Reading a minibinder interface on a PaaI family thioesterase

A phenylalanine on an exposed strand is the landmark of this binding site, which also takes in the neighbouring helices and loops. The target is a PaaI family thioesterase from Chloroflexota, and its partner is a 75-residue minibinder. Nothing here is measured in an assay: the structures and all effects on binding are a model's predictions.

Target sequence: MIGPRTSAPRTSAEWEATPFFREYHLRVDAIGEGYARLAARRESIKLRGARDGLNGGIVASLGEAAMRVCLASMLGDGERAGLTRELTVAFLSSARGDTSHVEARMMRKGGTLAVGDIELRNADTGELNAKIRVSCEVHRASSTPAT

Starting binder: VNLKDLYKKIVVEEDGKTVYVDVLLKDDFDDPDDVEALRMHLVNQALANWGKARGGDAEDAIEAPVPVVIRFRKN

Co-folded model of the target and the binder:
């Protein structure tokens, strides 16, 4: 079980057990190197916006969560994710699908900063509801990784 | 957790093409375990302040026709 202030989650099950994922019943459908896809069910999320779509804050937060999963897939030994520096959201249409897919792809992972590109789509129609960009700090431990 | 304990202020600016929401965090914000519990709240507070700056409800702000850039910083 992953507790507070321990190593970051790595597997879908570990991520799904974290407080944010549990509260909103989020699923982690896929994790690859520099890739993640979350599934969010609209009926499991209380926060709504105009036209009964997902609230914009939750849309932005889902994008950041997907980025965190994506970044964790690329962290080497001695690295950890740090503060989110910037989150950009283009709200293109209301997220009214029964299920939303939130796909994160790493654009750049450096030694101190990572930038990911995230799309939130209606899982049934493929309609792009939001386009999100996230930059996160990357921190290193005092020792150098073996590679 | 009291959200007002996490940030000094939130500033919203618009230029007709982009909305900028700057969240100035308190100097001692650095607890990584609280980040996941609080990021949704900080983002929601930022968007709510954007909605108030436009003279509307926070929900109205969320379907703006222009991109929203949210920046988190300590200085």

The binder's third strand pairs with the target's strand through backbone hydrogen bonds, and its first helix lies against the target's Gly57, Ala60 and Glu64. Binder residues Leu47, Ile62 and Val68 gather around the landmark, Phe91. Every mutation below is in the binder, and each mutant is built from and compared with the working design, the best one so far.

Q: What comes of leucine in place of Ile62, in the second helix, with histidine in place of Arg71, in the third strand?

A: The predicted effect is negative. Ile62 rests on the target's Phe91 and Arg71 on its Glu86, but the mutant cannot be placed reliably on the target. Neither mutation can be blamed alone.

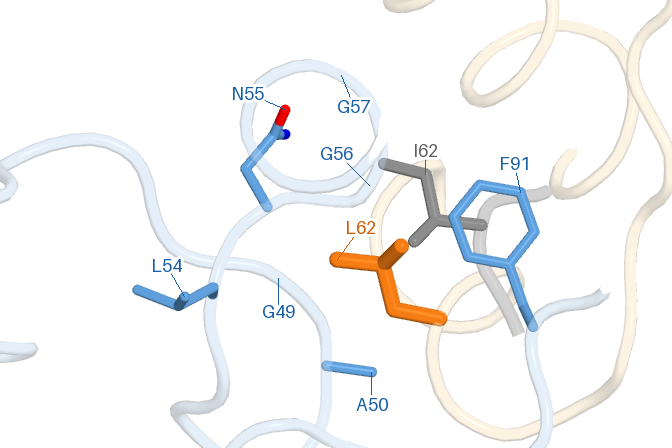
Leucine (orange) in place of Ile62 (gray), with target residues including Asn55, Gly56 and Phe91 in blue. In every panel, a dashed line is a polar contact in that particular model; the description keeps to bonds found in a majority of the models.

Q: What about valine in place of Ile62, with tryptophan in place of Arg71?

A: This mutant scores below the starting design. It shortens the side chain on the target's Phe91 and puts a bulky, uncharged ring at the position facing its Glu86. With no dependable model of the complex, the cause stays open.

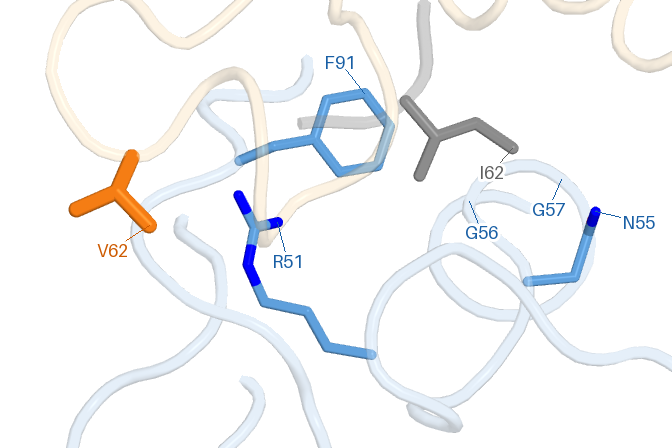
Valine in place of Ile62, shown with the target's Arg51, Gly56 and Phe91.

Q: How does arginine in place of Glu36, in the first helix, fare?

A: It scores far above the start and becomes the working design. Glu36 has no lasting contact, whereas Arg36 lies against the target's Phe20 and Ser61 and forms a salt bridge with its Glu64. The binder's Arg39 also gains a hydrogen bond to the backbone of target Thr84. Exchanging an acid for a long, positive side chain near Glu64 plausibly outweighs the like charge of the target's nearby Arg68.

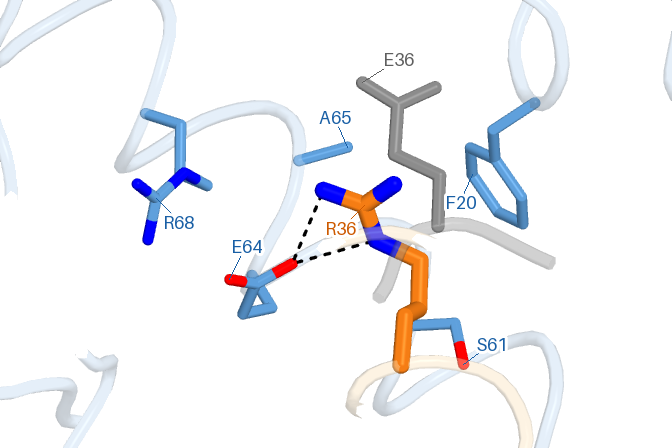
Arginine in place of Glu36, shown with the target's Phe20, Ser61, Glu64 and Arg68.

Q: What follows from phenylalanine in place of Met40, in the first helix, with threonine in place of Ile62?

A: The predicted effect is strongly negative. In the working design, Met40 sits on the target's Gly57 and Ile58, and Ile62 on its Ala50; the mutant has no trustworthy placement. A rigid ring may crowd a spot that suits flexible methionine, or threonine may offer too little nonpolar surface.

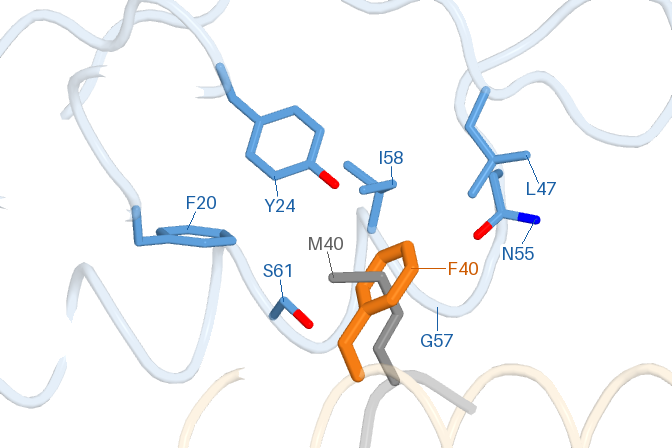
Phenylalanine in place of Met40, shown with the target's Phe20, Gly57 and Ile58.

Q: And tryptophan in place of Asp33, early in the first helix?

A: It scores below the working design. Asp33 only grazes the target's Pro19 and Phe20, and tryptophan merely brushes Phe20. The large ring finds no real packing, though these contacts do not explain the drop.

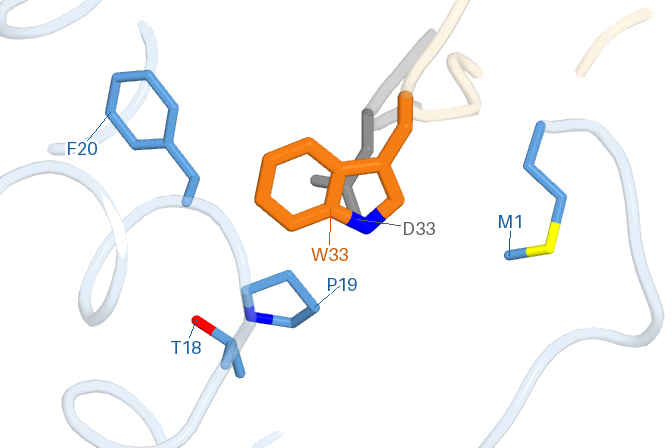
Tryptophan in place of Asp33, shown with the target's Pro19 and Phe20.

Q: What happens with valine in place of Phe29, in a loop, and valine in place of Ile70, in the third strand?

A: The predicted effect is positive, and both mutations are kept. Position 29 makes no persistent contact either way, and Val70 retains the backbone hydrogen bond to the target's Leu87. Elsewhere, the binder's Val35 now meets target Leu83. Smaller side chains may let the binder settle differently, but the credit cannot be divided.

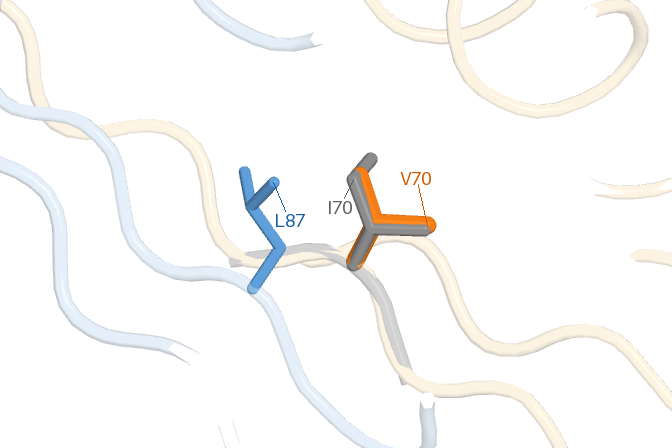
Valine in place of Ile70, shown with the target's Leu87.

Q: What of glutamate in place of Asp30, in a loop, with threonine in place of Pro67, in the third strand?

A: The mutant scores above the working design and replaces it. Asp30 skims the target's N-terminus, while Glu30 holds no contact. Pro67 only brushes the target's Val89 and Ala90, while Thr67 settles against Ala90. The binder's Val66 gains a backbone hydrogen bond with target Phe91, and Ile62 gains contact with the target's Phe91 and Ser93. Proline fits poorly in strands, so removing it may extend the pairing, although that mutation is not tested alone.

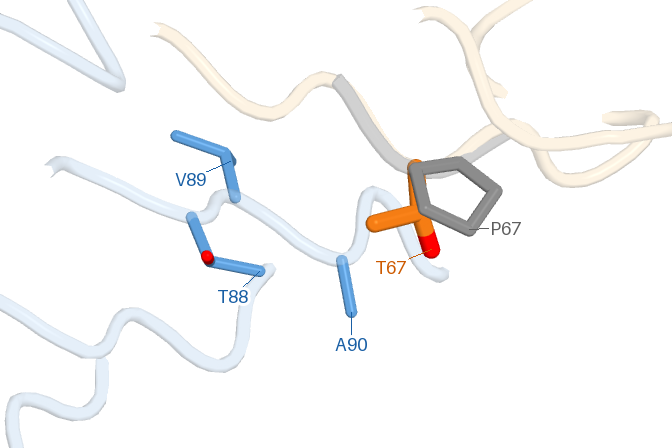
Threonine in place of Pro67, shown with the target's Thr88, Val89 and Ala90.

Q: How does methionine in place of Arg36 compare?

A: Its predicted effect is negative. Methionine still reaches the target's Phe20, but gives up Ser61 and the salt bridge to Glu64. The binder's Leu25 and Phe72 also leave target Leu83, and Ile62 leaves target Phe91, so the cost may be spread across the interface.

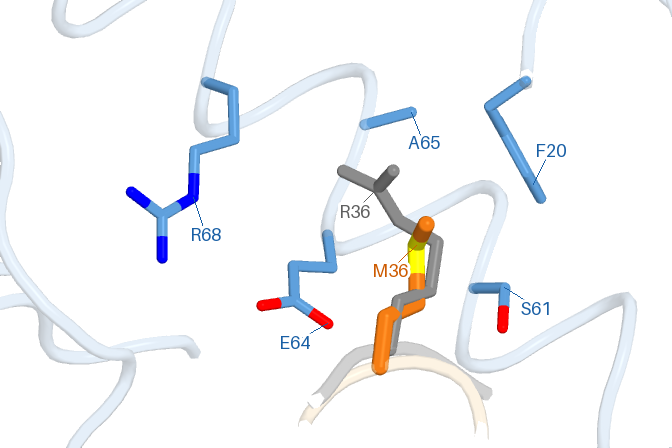
Methionine in place of Arg36, shown with the target's Phe20, Ser61 and Glu64.

Q: What does tryptophan in place of Leu25, in the second strand, do?

A: It scores far below the working design. Leu25 nestles against the target's Leu83, whereas tryptophan finds no stable contact, and the binder's Ile62 loses target Ser93. The ring is probably too large for a space that suits leucine.

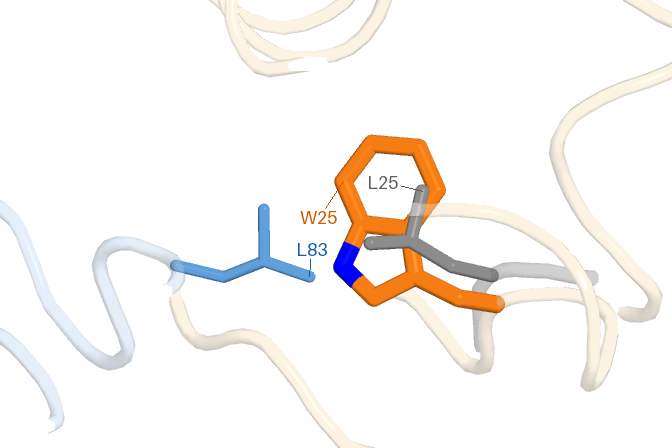
Tryptophan in place of Leu25, shown with the target's Leu83.

Q: And tryptophan in place of Arg36?

A: Here the predicted effect is negative. The ring covers the target's Phe20, Ser61, Glu64 and Ala65 but cannot form arginine's salt bridge. The binder's Arg71 gains one with target Glu86, while Ile62 comes away from the target's Phe91 and Ser93. Broader local packing apparently does not repay the losses.

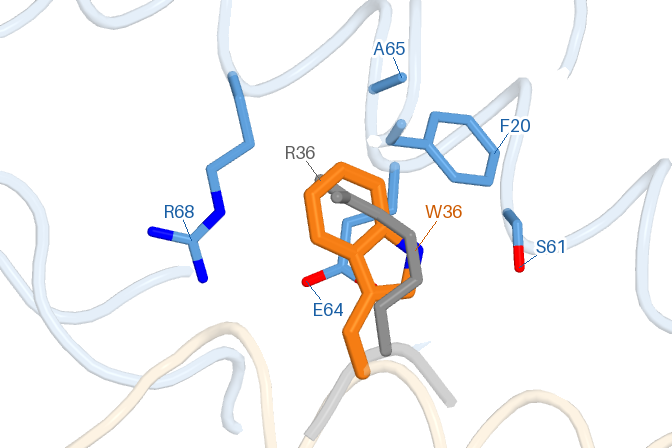
Tryptophan in place of Arg36, shown with the target's Phe20, Ser61, Glu64 and Ala65.

Q: What does leucine in place of Ile62 do on its own?

A: It scores about level with the working design and is not kept. Leucine stays on the target's Phe91 and trades packing against its Ser93 for a backbone hydrogen bond. The binder's Glu63 gains contact with target Ser93 and a hydrogen bond to target Ser94. This tolerance casts suspicion on His71 in the first mutant, though the surrounding design differs.

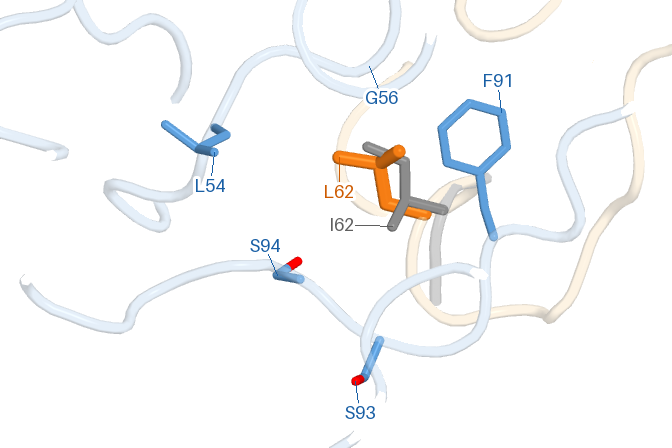
Leucine in place of Ile62, shown with the target's Phe91, Ser93 and Ser94.

Q: Where does histidine in place of Arg36 land?

A: The mutant scores below the working design. Histidine keeps the target's Phe20 and Ser61 but, being shorter and mostly neutral, makes no salt bridge with Glu64. The binder's Leu25, Arg39 and Ile62 also lose their packing against the target's Leu83, Thr84 and Ser93, respectively.

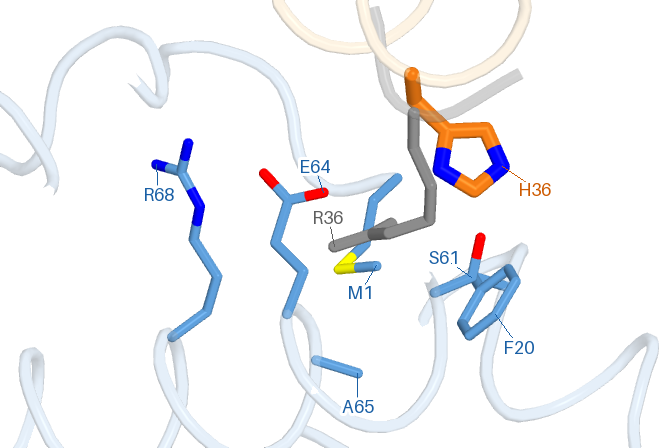
Histidine in place of Arg36, shown with the target's Phe20, Ser61 and Glu64.

Q: What is the effect of alanine in place of Glu63, in the second helix?

A: The predicted effect is roughly neutral, and Glu63 stays. Alanine gives up contact with the target's Ser94 and a salt bridge to its Arg96, and the binder's Ile62 loses target Ser93. These contacts seem dispensable, perhaps because water competes well for such polar partners.

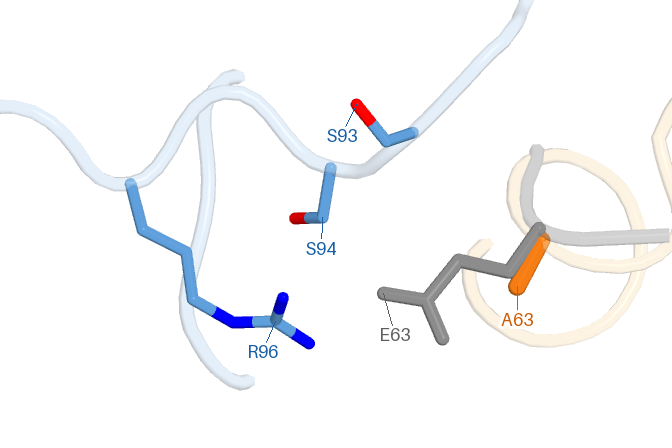
Alanine in place of Glu63, shown with the target's Ser93, Ser94 and Arg96.

Q: How about tyrosine in place of Phe72, in the third strand?

A: It scores about the same, so Phe72 remains. The backbone hydrogen bond to the target's Arg85 survives while the ring shifts from target Leu83 to Thr84. The binder's Met40 gains target Ser61, and Arg39 stops packing against Thr84. Strand pairing may matter more here than the ring's exact seat.

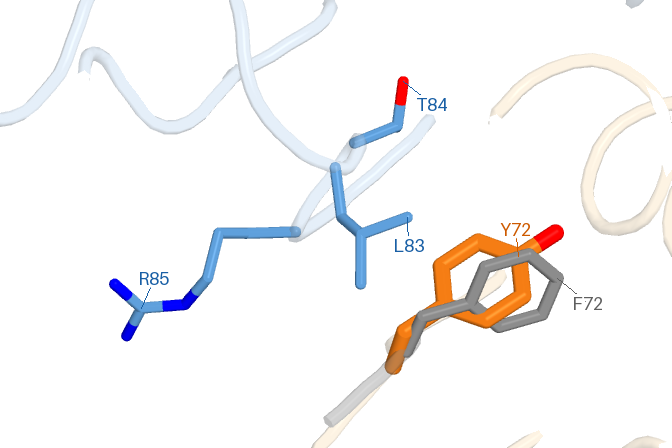
Tyrosine in place of Phe72, shown with the target's Leu83, Thr84 and Arg85.

Q: What happens with lysine in place of Val70?

A: The predicted effect is strongly negative. Val70 pairs through its backbone with the target's Leu87, and the mutant yields no reliable complex. Since isoleucine and valine both support this pairing, the likely trouble is a charge at a position that needs a nonpolar, strand-forming side chain.

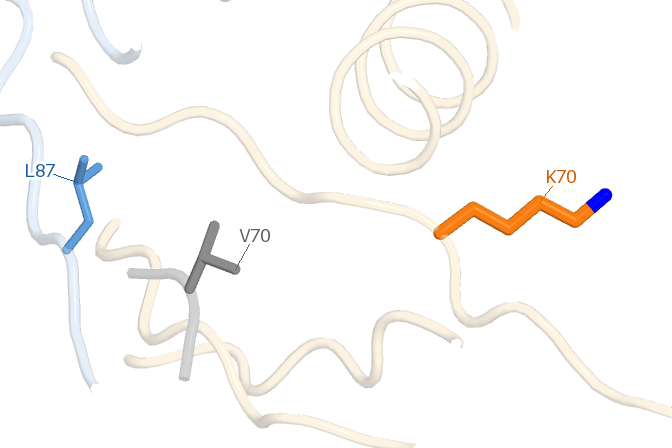
Lysine in place of Val70, shown with the target's Leu87.

Q: What comes of leucine in place of Arg36, with glutamine in place of Asp60, in the second helix?

A: The pair scores about level with the working design and is not adopted. Leu36 keeps only the target's Phe20, and Gln60 just grazes the target's Arg51, with which Asp60 forms a salt bridge. The contacts do not explain why these losses cost so little. Either glutamine compensates or leucine serves well enough, so Arg36's salt bridge cannot be called essential.

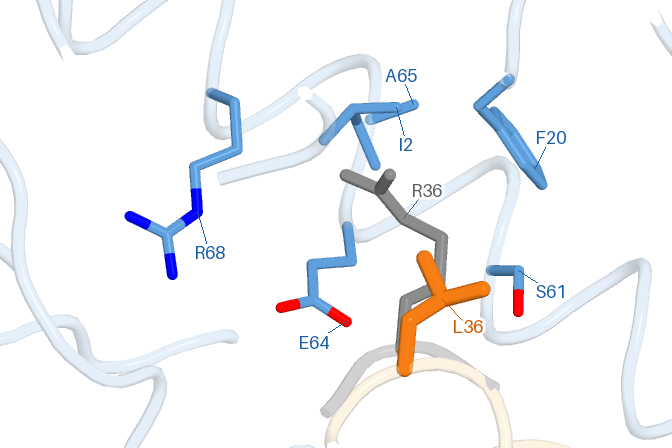
Leucine in place of Arg36, shown with the target's Phe20, Ser61 and Glu64.

The best design overall carries valine in place of Phe29, glutamate in place of Asp30, arginine in place of Glu36, threonine in place of Pro67 and valine in place of Ile70. It scores far above the start, and its interface is predicted with confidence.

Final binder: VNLKDLYKKIVVEEDGKTVYVDVLLKDDVEDPDDVRALRMHLVNQALANWGKARGGDAEDAIEAPVTVVVRFRKN

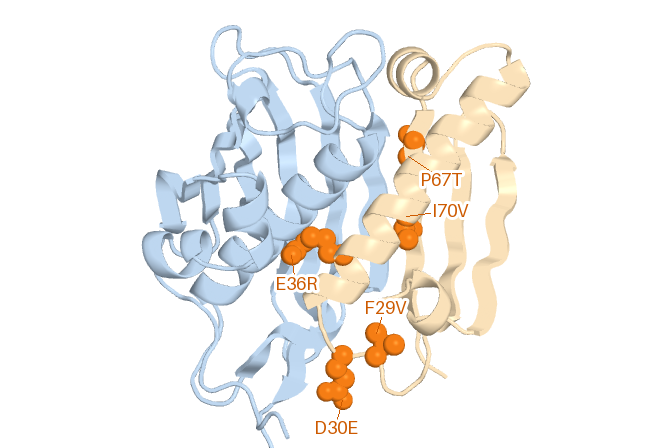
The whole final complex, with the target pale blue, the binder pale orange and the side chains that differ from the start as orange spheres.

Against this target, the predictions favor a binder strand, from Val66 to Phe72, whose backbone pairs with the target from Phe91 to Arg85. They favor a nonpolar, branched residue at binder position 70 and probably a strand-friendly one, such as threonine, at 67. On the first helix, arginine is the best single mutation tried at 36, where it reaches the target's Phe20, Ser61 and Glu64. In the best model, the binder's aliphatic Leu25 and Val35 meet target Leu83, while Val43, Leu47, Ile62 and Val68 surround target Phe91.

The predictions leave room for leucine at binder position 62, alanine at 63 and tyrosine at 72. They argue against lysine at 70, tryptophan at 25 or 33, and glutamate, methionine, histidine or tryptophan at 36, as well as phenylalanine at 40 combined with threonine at 62.